# An antibody Fv against a gammaproteobacterial Hpt domain protein

Target (residues unprefixed): MSHIDTQLLQQYIDMLGLAGIEESVRAFHNVIPDYMEALETNLLAKDSGGFRKQAHKIKGACRSIGFKRLATEMEYFEKAPWSWPEVTQKVASWDSKYQEDRALLDTWLQQAGNG

Starting Fv (heavy chain H:, light chain L:, each numbered sequentially): VH: QVQLQQSGPGLVKPSGTLSLTCAVSGASDSEFTFSSWVRQSPGRGLEWIGGILDIFFTLYSPSLKSRVTMSVDQPKNQFSLHLTSVTAADTAVYYCARQDGQNEYWGQGTLVTVSS VL: DIQLTQSPSSLSVSVGDRVTITCRASQAISKYLAWYQQKPGKAPKLLLYAIDKLQSGVPSRFSGSGSGTDFTLTISSLQPEDFATYYCQHQDGGHFFGGGTKVEIK

A model of the two together, with the target as the first chain:
């Protein structure tokens, strides 16, 4: 529920069809490894401005396809007064959160296709 | 008040590139959007060309995918269409459109003629 | 590719008439069917999406129905501003449009 924005997804499906949103989701999965690598590069360089800019980009991509929890974490990276140890830990755990929310989204899309 | 204003050349030579821009004014920054292009001709009727989900993910008509590119200039609040290798079959009125949640807005239309 | 065939291609009607326009798909399609209205020299305007859902600001005299291959737009009591051309569109996959139905004053 709080992980995936199903109201947004249903609105887009109603306007673009299921095939349209499925193509957008595939595009997200294809680009997200490179986006996260860029985020980690800024983290390793301790480049706060670059890190926040990259987080903004990832936030927008996550919101666009209903990854609400992931977008909220990226908003925190973008805007909050965090520390480098804190965000290093959160970046290290990103993949597990991403895989969990991806599975929820895939399940929800499968069910939407049966309706 | 959201308004879409189209610009671009109305005449394109065969084998050239059709390029159009849609400028958006009055839109809210907080809305998720779908920005799209549709064309209309007597021979082909209404035809969806493609669109951009928010500013990130492009979707193209399968029949035009090899020739079409869309882009966003976010600072100028503009989105653009490029269609390459045009022929007389690409002569049409081109419309941009934008969907903000439940609201849909259209540009004024641009007649583009492909002729030598 | 899915082809959408609209009928009739045109009709002559009077204000107050009930108008029914049909859209037939070449194969069964899902619920992602929309209806557009277009007046001469103007851009299309979305009326209905997902078969029967009214777009914001569209009068309730417009309604949609159908399933499978057969879909219908109904105008319960035609008003003077409703003389236009109407298009169906399948919004899943290729975003195909029907050929249009021109609604003219009798």

All structures and binding effects here are computed estimates that only experiments could confirm.

## The CDR-H1 and CDR-H2 face

The first mutant combines H:F32D, H:T33G and H:L59Y. In CDR-H1, H:F32 rests against L8 and Y12, which H:T33 also grazes; in CDR-H2, H:L59 meets G20 and E23. The substitutions likely make the Fv a looser binder than the current lead, the starting design. No reliable pose emerges, though a carboxylate is plausibly a poor neighbor for L8 and Y12.

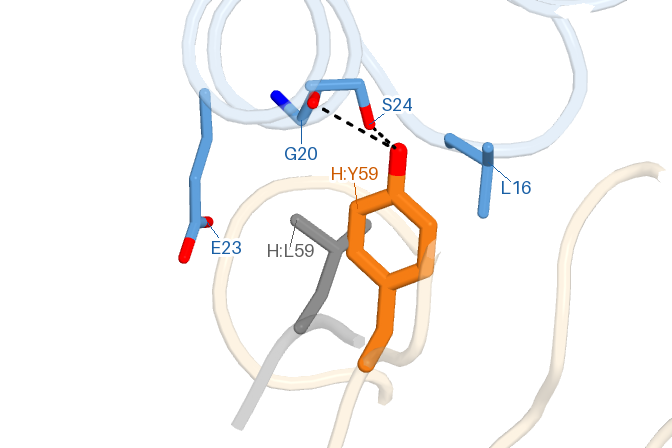
H:L59Y near G20, E23 and S24, with the old side chain gray, the new one orange and target residues blue. Throughout, dashed lines are the polar contacts of just the one model drawn; the text counts only contacts that most of the models share.

H:F57I comes with L:G93Y and L:H95I. H:F57 spans S24, A27, F28, S64 and I65, while in CDR-L3, L:G93 brushes A19 and L:H95 contacts L16. Against the current lead, this mutant loses heavily on predicted affinity. Its placement is uncertain, but isoleucine may be too short to replace the ring.

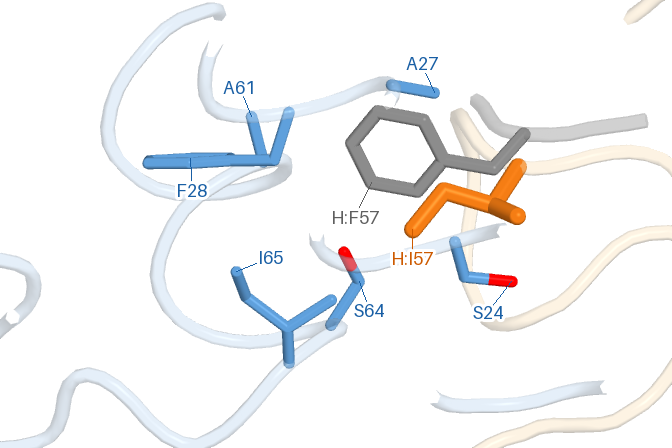
H:F57I beside S24, A27, F28, S64 and I65.

H:L53R and H:F56L replace a leucine lying against Y12 and a ring covering G60 and A61. Computed affinity falls sharply relative to the current lead, and the model cannot position the Fv with confidence. Burying a charge beside Y12 could be costly, as could shrinking the ring.

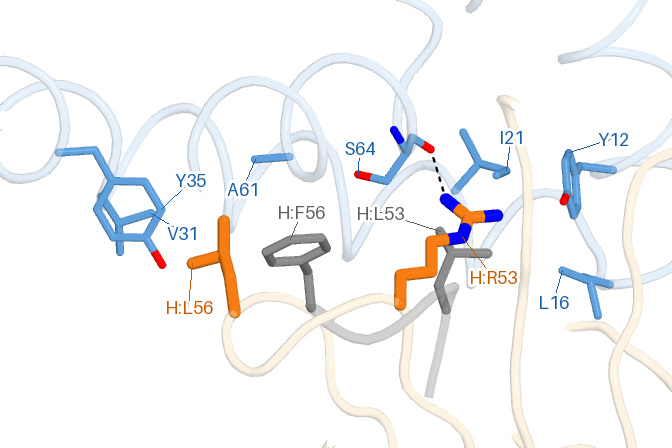
H:L53R and H:F56L among Y12, L16, V31, A61 and S64.

H:F57Y alone adds a hydroxyl to the ring that reaches F28 and I65. Predicted binding goes down, so the starting design remains the current lead. There is no dependable pose, but in this background the hydroxyl may be hard to accommodate at a largely nonpolar spot.

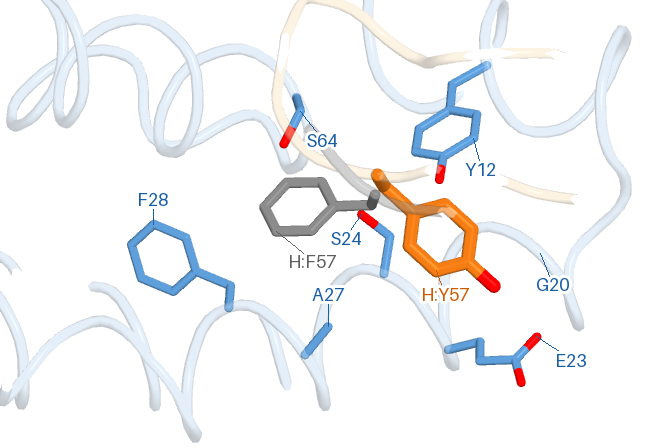
H:F57Y near E23, S24, A27, F28 and S64.

## Contacts around Y12 and the D14 to L18 stretch

H:F57Y now joins H:F32P and L:Q91Y. The heavy-chain phenylalanines contact the F28 patch and the L8/Y12 pair, respectively, and L:Q91 makes a backbone-to-backbone hydrogen bond with G17. The binding outlook is likely positive, and this becomes the current lead.

H:P32 retains L8 and Y12, adds R63 and S64, and hydrogen-bonds to Y12 through its backbone. L:Y91 lies along D14 to G17, bonding to the D14 backbone. H:Y57 leaves F28 and hydrogen-bonds to E23, while H:F56 takes over F28 and H:L59 loses its contacts. Since H:F57Y alone is unfavorable, the gain presumably depends on one or both companions.

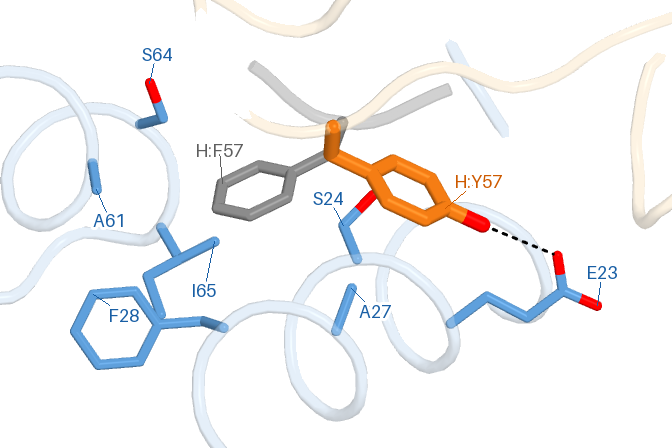
H:F57Y with E23, S24, A27, F28 and I65.

L:K31L alters a CDR-L1 lysine that skims Q10 and D14, and L:Y49N a framework tyrosine set against D14 and M15. Bearing these substitutions, the Fv is expected to bind less strongly than the current lead. L:L31 finds no lasting contact, L:N49 only grazes D14, and L:K53 loses its packing against D14. New hydrogen bonds to the G17 and L18 backbone apparently cannot offset the lost aromatic cover.

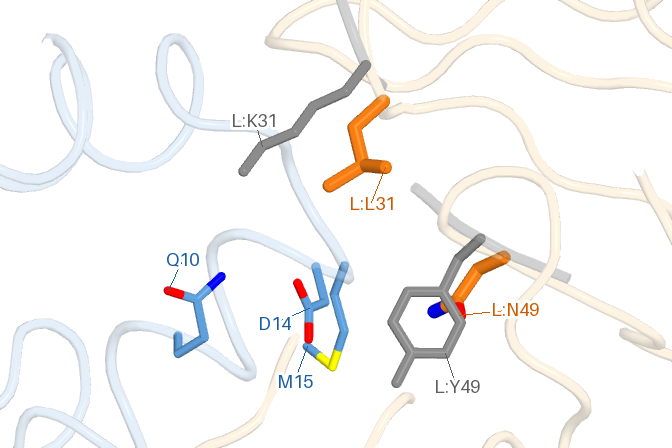
L:Y49N and L:K31L beside Q10, D14 and M15.

The next mutant carries H:L53F, H:Y57M and L:Y32L. H:L53 touches Y12 and S64, H:Y57 bonds to E23, and L:Y32 covers I13, G17 and L18. These substitutions likely make a much looser binder than the current lead. No trustworthy pose results; losing both tyrosines, each a flat surface with a polar tip, is one possible cause.

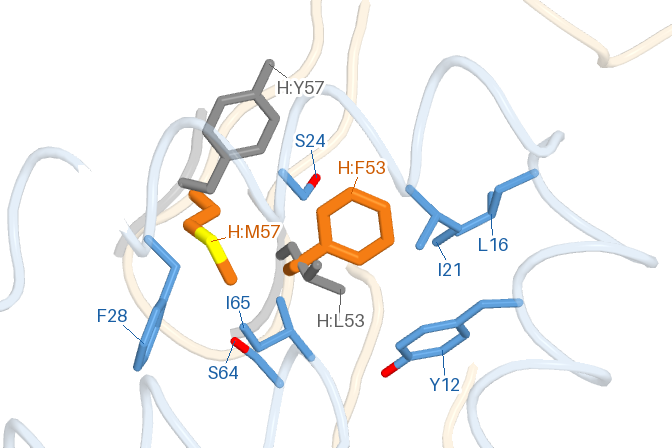
H:L53F and H:Y57M among Y12, L16, S24, F28 and S64.

H:P32R, H:D54Q and L:A50G change the proline bridging L8 and Y12 to R63 and S64, an aspartate hydrogen-bonded to S64, and a CDR-L2 alanine against D14. This mutant loses to the current lead on modelled affinity. Its contacts are unresolved, though an arginine near R63 could be repelled.

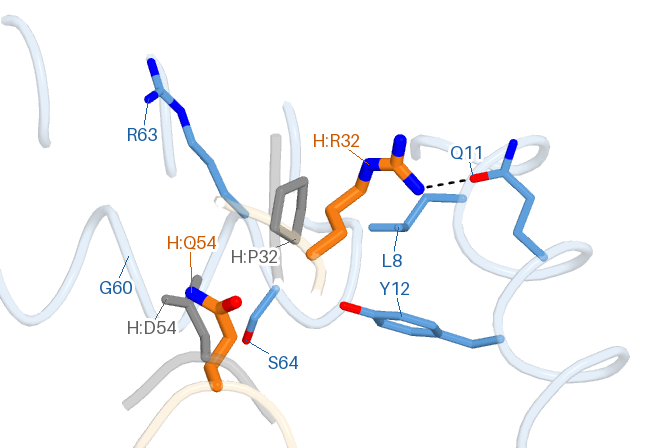
H:P32R and H:D54Q near L8, Y12, R63 and S64.

H:P32G and H:T33E, at residues whose backbones bond to Y12, accompany L:Y91Q, which removes the ring along D14 to G17. Predicted affinity drops far below the current lead's, with no convincing pose. Glycine may loosen a loop that proline holds in shape, and glutamine offers less packing surface than tyrosine.

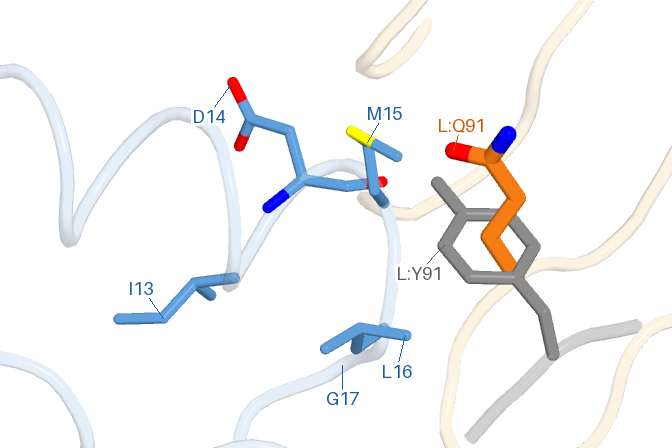
L:Y91Q alongside D14, M15, L16 and G17.

H:Q102H changes a CDR-H3 contact with Q11, and L:Y32N replaces the ring over I13, G17 and L18. Computed binding goes steeply down from the current lead. The complex is not reliably modelled, but a small amide seems ill suited to covering isoleucine and leucine.

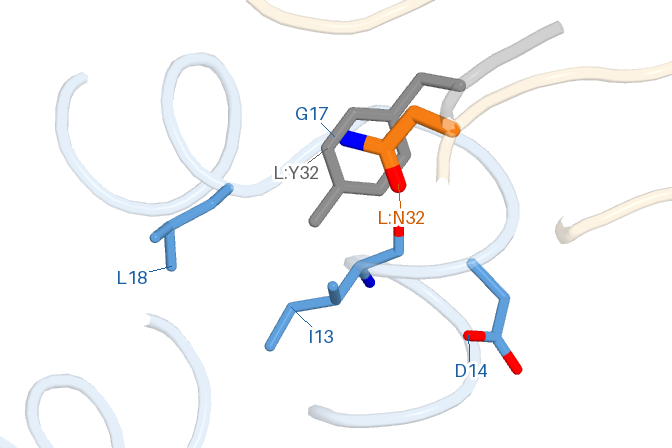
L:Y32N facing I13, G17 and L18.

## CDR-H2 and the neighboring loops

H:L53E, at the leucine between Y12 and S64, comes with L:K31G and L:G93F, at marginal contacts with Q10/D14 and A19/G20, respectively. The binding outlook is likely strongly negative, and the current lead stands. The pose is uncertain, but like the earlier arginine, glutamate may be too polar for this site.

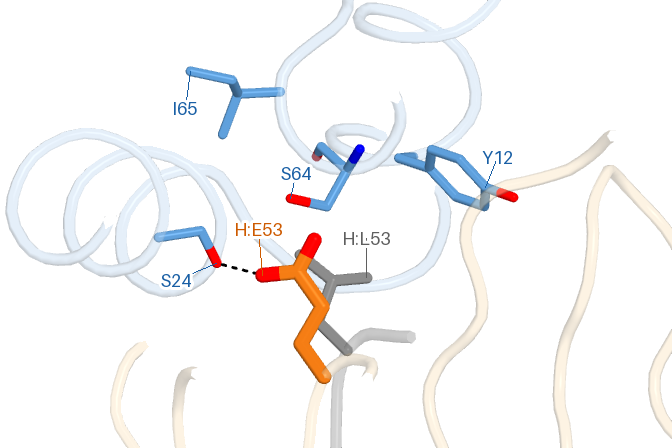
H:L53E among Y12, S24, S64 and I65.

H:L53F alone enlarges that same residue between Y12 and S64. With this substitution, the Fv is predicted to bind more strongly and becomes the current lead. The ring keeps both partners and reaches L16, I21 and S24, although H:P32 loses R63. It appears to fill nonpolar space that leucine leaves open. The earlier loss with H:L53F therefore probably stems from H:Y57M, L:Y32L or the combination.

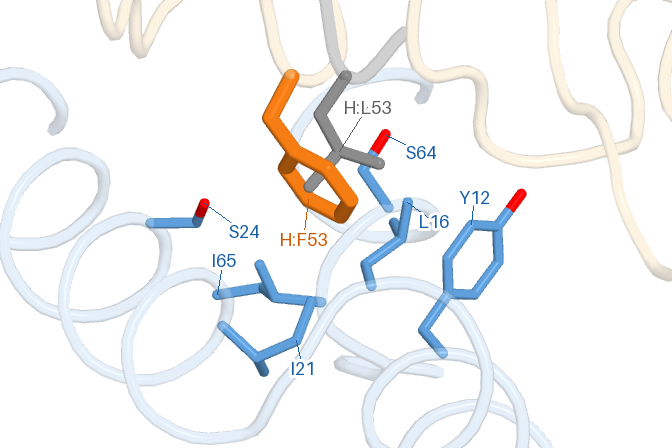
H:L53F with Y12, L16, I21, S24 and S64.

H:D54G removes the side chain hydrogen-bonded to S64, and H:Q102T shortens the one against Q11. Together they likely make a tighter binder, which takes over as the current lead. H:G54 scarcely meets S64, while H:T102 keeps Q11 and adds M15. CDR-H1 rearranges: H:D29 forms a salt bridge with K79, H:E31 reaches G60 and H:T33 settles against Y12, as H:P32 leaves L8 and Y12. Threonine's methyl may suit M15 and glycine may let CDR-H2 relax, but their contributions cannot be separated.

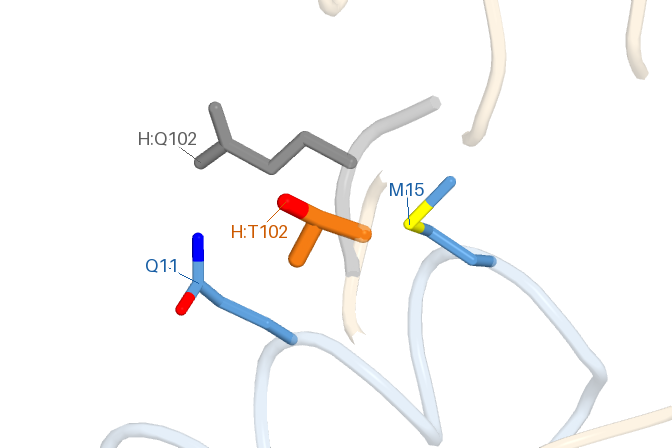
H:Q102T beside Q11 and M15.

H:F34Y, H:F56Y and H:Y57W enlarge the aromatic side chains. H:F34 touches L16, H:F56 spans S24, A27, F28, V31 and A61, and H:Y57 lies over E23, S24 and A27. Against the current lead, the mutant loses badly on predicted affinity.

The pose shifts. H:Y34 keeps L16, but H:W57 takes over the F28 patch and bonds to S64, leaving H:Y56 at G60 and A61. H:P32 gains Q11, Y12 and M15, while the K79 salt bridge and the H:E31–G60 and H:T33–Y12 contacts disappear. Tryptophan's broad contact may come at the expense of the overall fit.

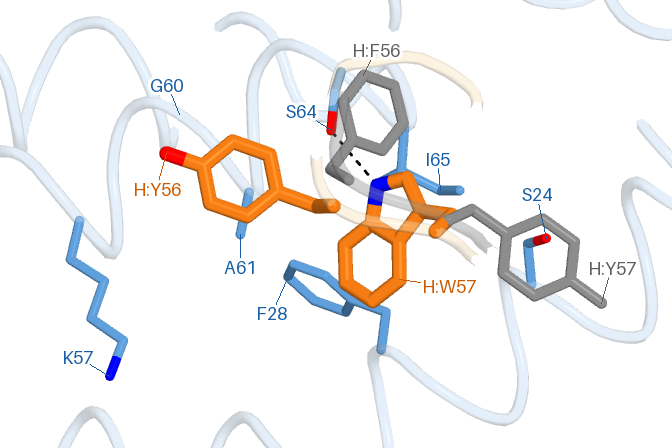
H:Y57W and H:F56Y near S24, F28, G60, A61 and S64, with the old binder laid onto the new pose.

H:I55T alters a contact with K57, H:Y57V the ring over E23, S24 and A27, and L:Y32I the ring over I13, G17 and L18. Expected affinity is greatly decreased relative to the current lead. No credible pose is available to explain this, though short branched side chains probably cannot cover what the tyrosines do.

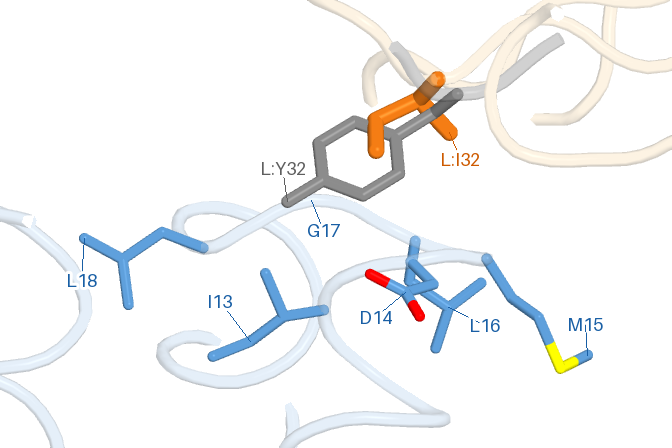
L:Y32I next to I13, G17 and L18.

## The H56 and R63 edge

H:E31D, H:T33S and H:L59S each shorten a side chain. H:E31 hydrogen-bonds to H56 and touches G60, H:T33 leans on Y12, and H:L59 has no persistent partner. Predicted binding goes up, making this the current lead.

H:D31 only brushes R63 and S64, and H:S59 stays unengaged. H:S33 bonds to Y12 through its backbone, H:D29 trades K79 for a hydrogen bond to H56, H:S30 bonds to R63, and H:P32 regains L8. H:F53 loses G20 and H:F56 loses S24. Smaller side chains may let CDR-H1 seat better, though no substitution is isolated.

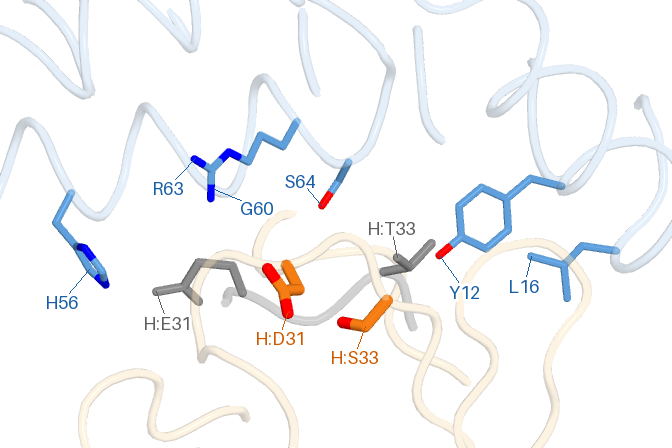
H:T33S and H:E31D near Y12, H56, R63 and S64.

## What this target wants

This last lead is the best overall, with a confidently modelled interface and far stronger predicted binding than the start. It carries H:E31D, H:F32P, H:T33S, H:L53F, H:D54G, H:F57Y, H:L59S, H:Q102T and L:Q91Y.

Final Fv: VH: QVQLQQSGPGLVKPSGTLSLTCAVSGASDSDPSFSSWVRQSPGRGLEWIGGIFGIFYTSYSPSLKSRVTMSVDQPKNQFSLHLTSVTAADTAVYYCARQDGTNEYWGQGTLVTVSS VL: DIQLTQSPSSLSVSVGDRVTITCRASQAISKYLAWYQQKPGKAPKLLLYAIDKLQSGVPSRFSGSGSGTDFTLTISSLQPEDFATYYCQHYDGGHFFGGGTKVEIK

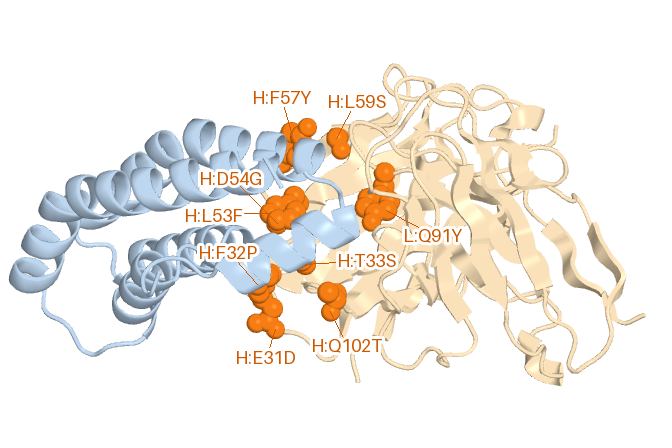
The whole final complex, with the target pale blue, the binder pale orange and side chains that differ from the start as orange spheres.

The predictions favor aromatic cover of the target's nonpolar helical surface. H:F53, the only gain isolated to one substitution, fits among Y12, L16, I21 and I65. H:F56 covers F28, V31 and A61, and H:Y57 bonds to E23, although that tyrosine is unfavorable alone in the starting design. The light chain needs tyrosines at L:32, L:49 and L:91 along I13 to L18, supported by the L:K53 salt bridge to D14 and L:D92 bonds to the L18 and A19 backbone.

Compact residues are favored nearby: H:P32, H:S33, H:G54 and H:T102. The backbones of H:S33, H:Q99 and H:G101 hydrogen-bond to Y12, while polar H:D29 and H:S30 engage H56 and R63.

The predictions argue against charge at H:32 or H:53, smaller replacements for the contacting aromatics at H:56, H:57 and on the light chain, and enlarging H:34, H:56 and H:57 together. These warnings come from combined substitutions, often without a reliable pose, so each is tentative for any single position.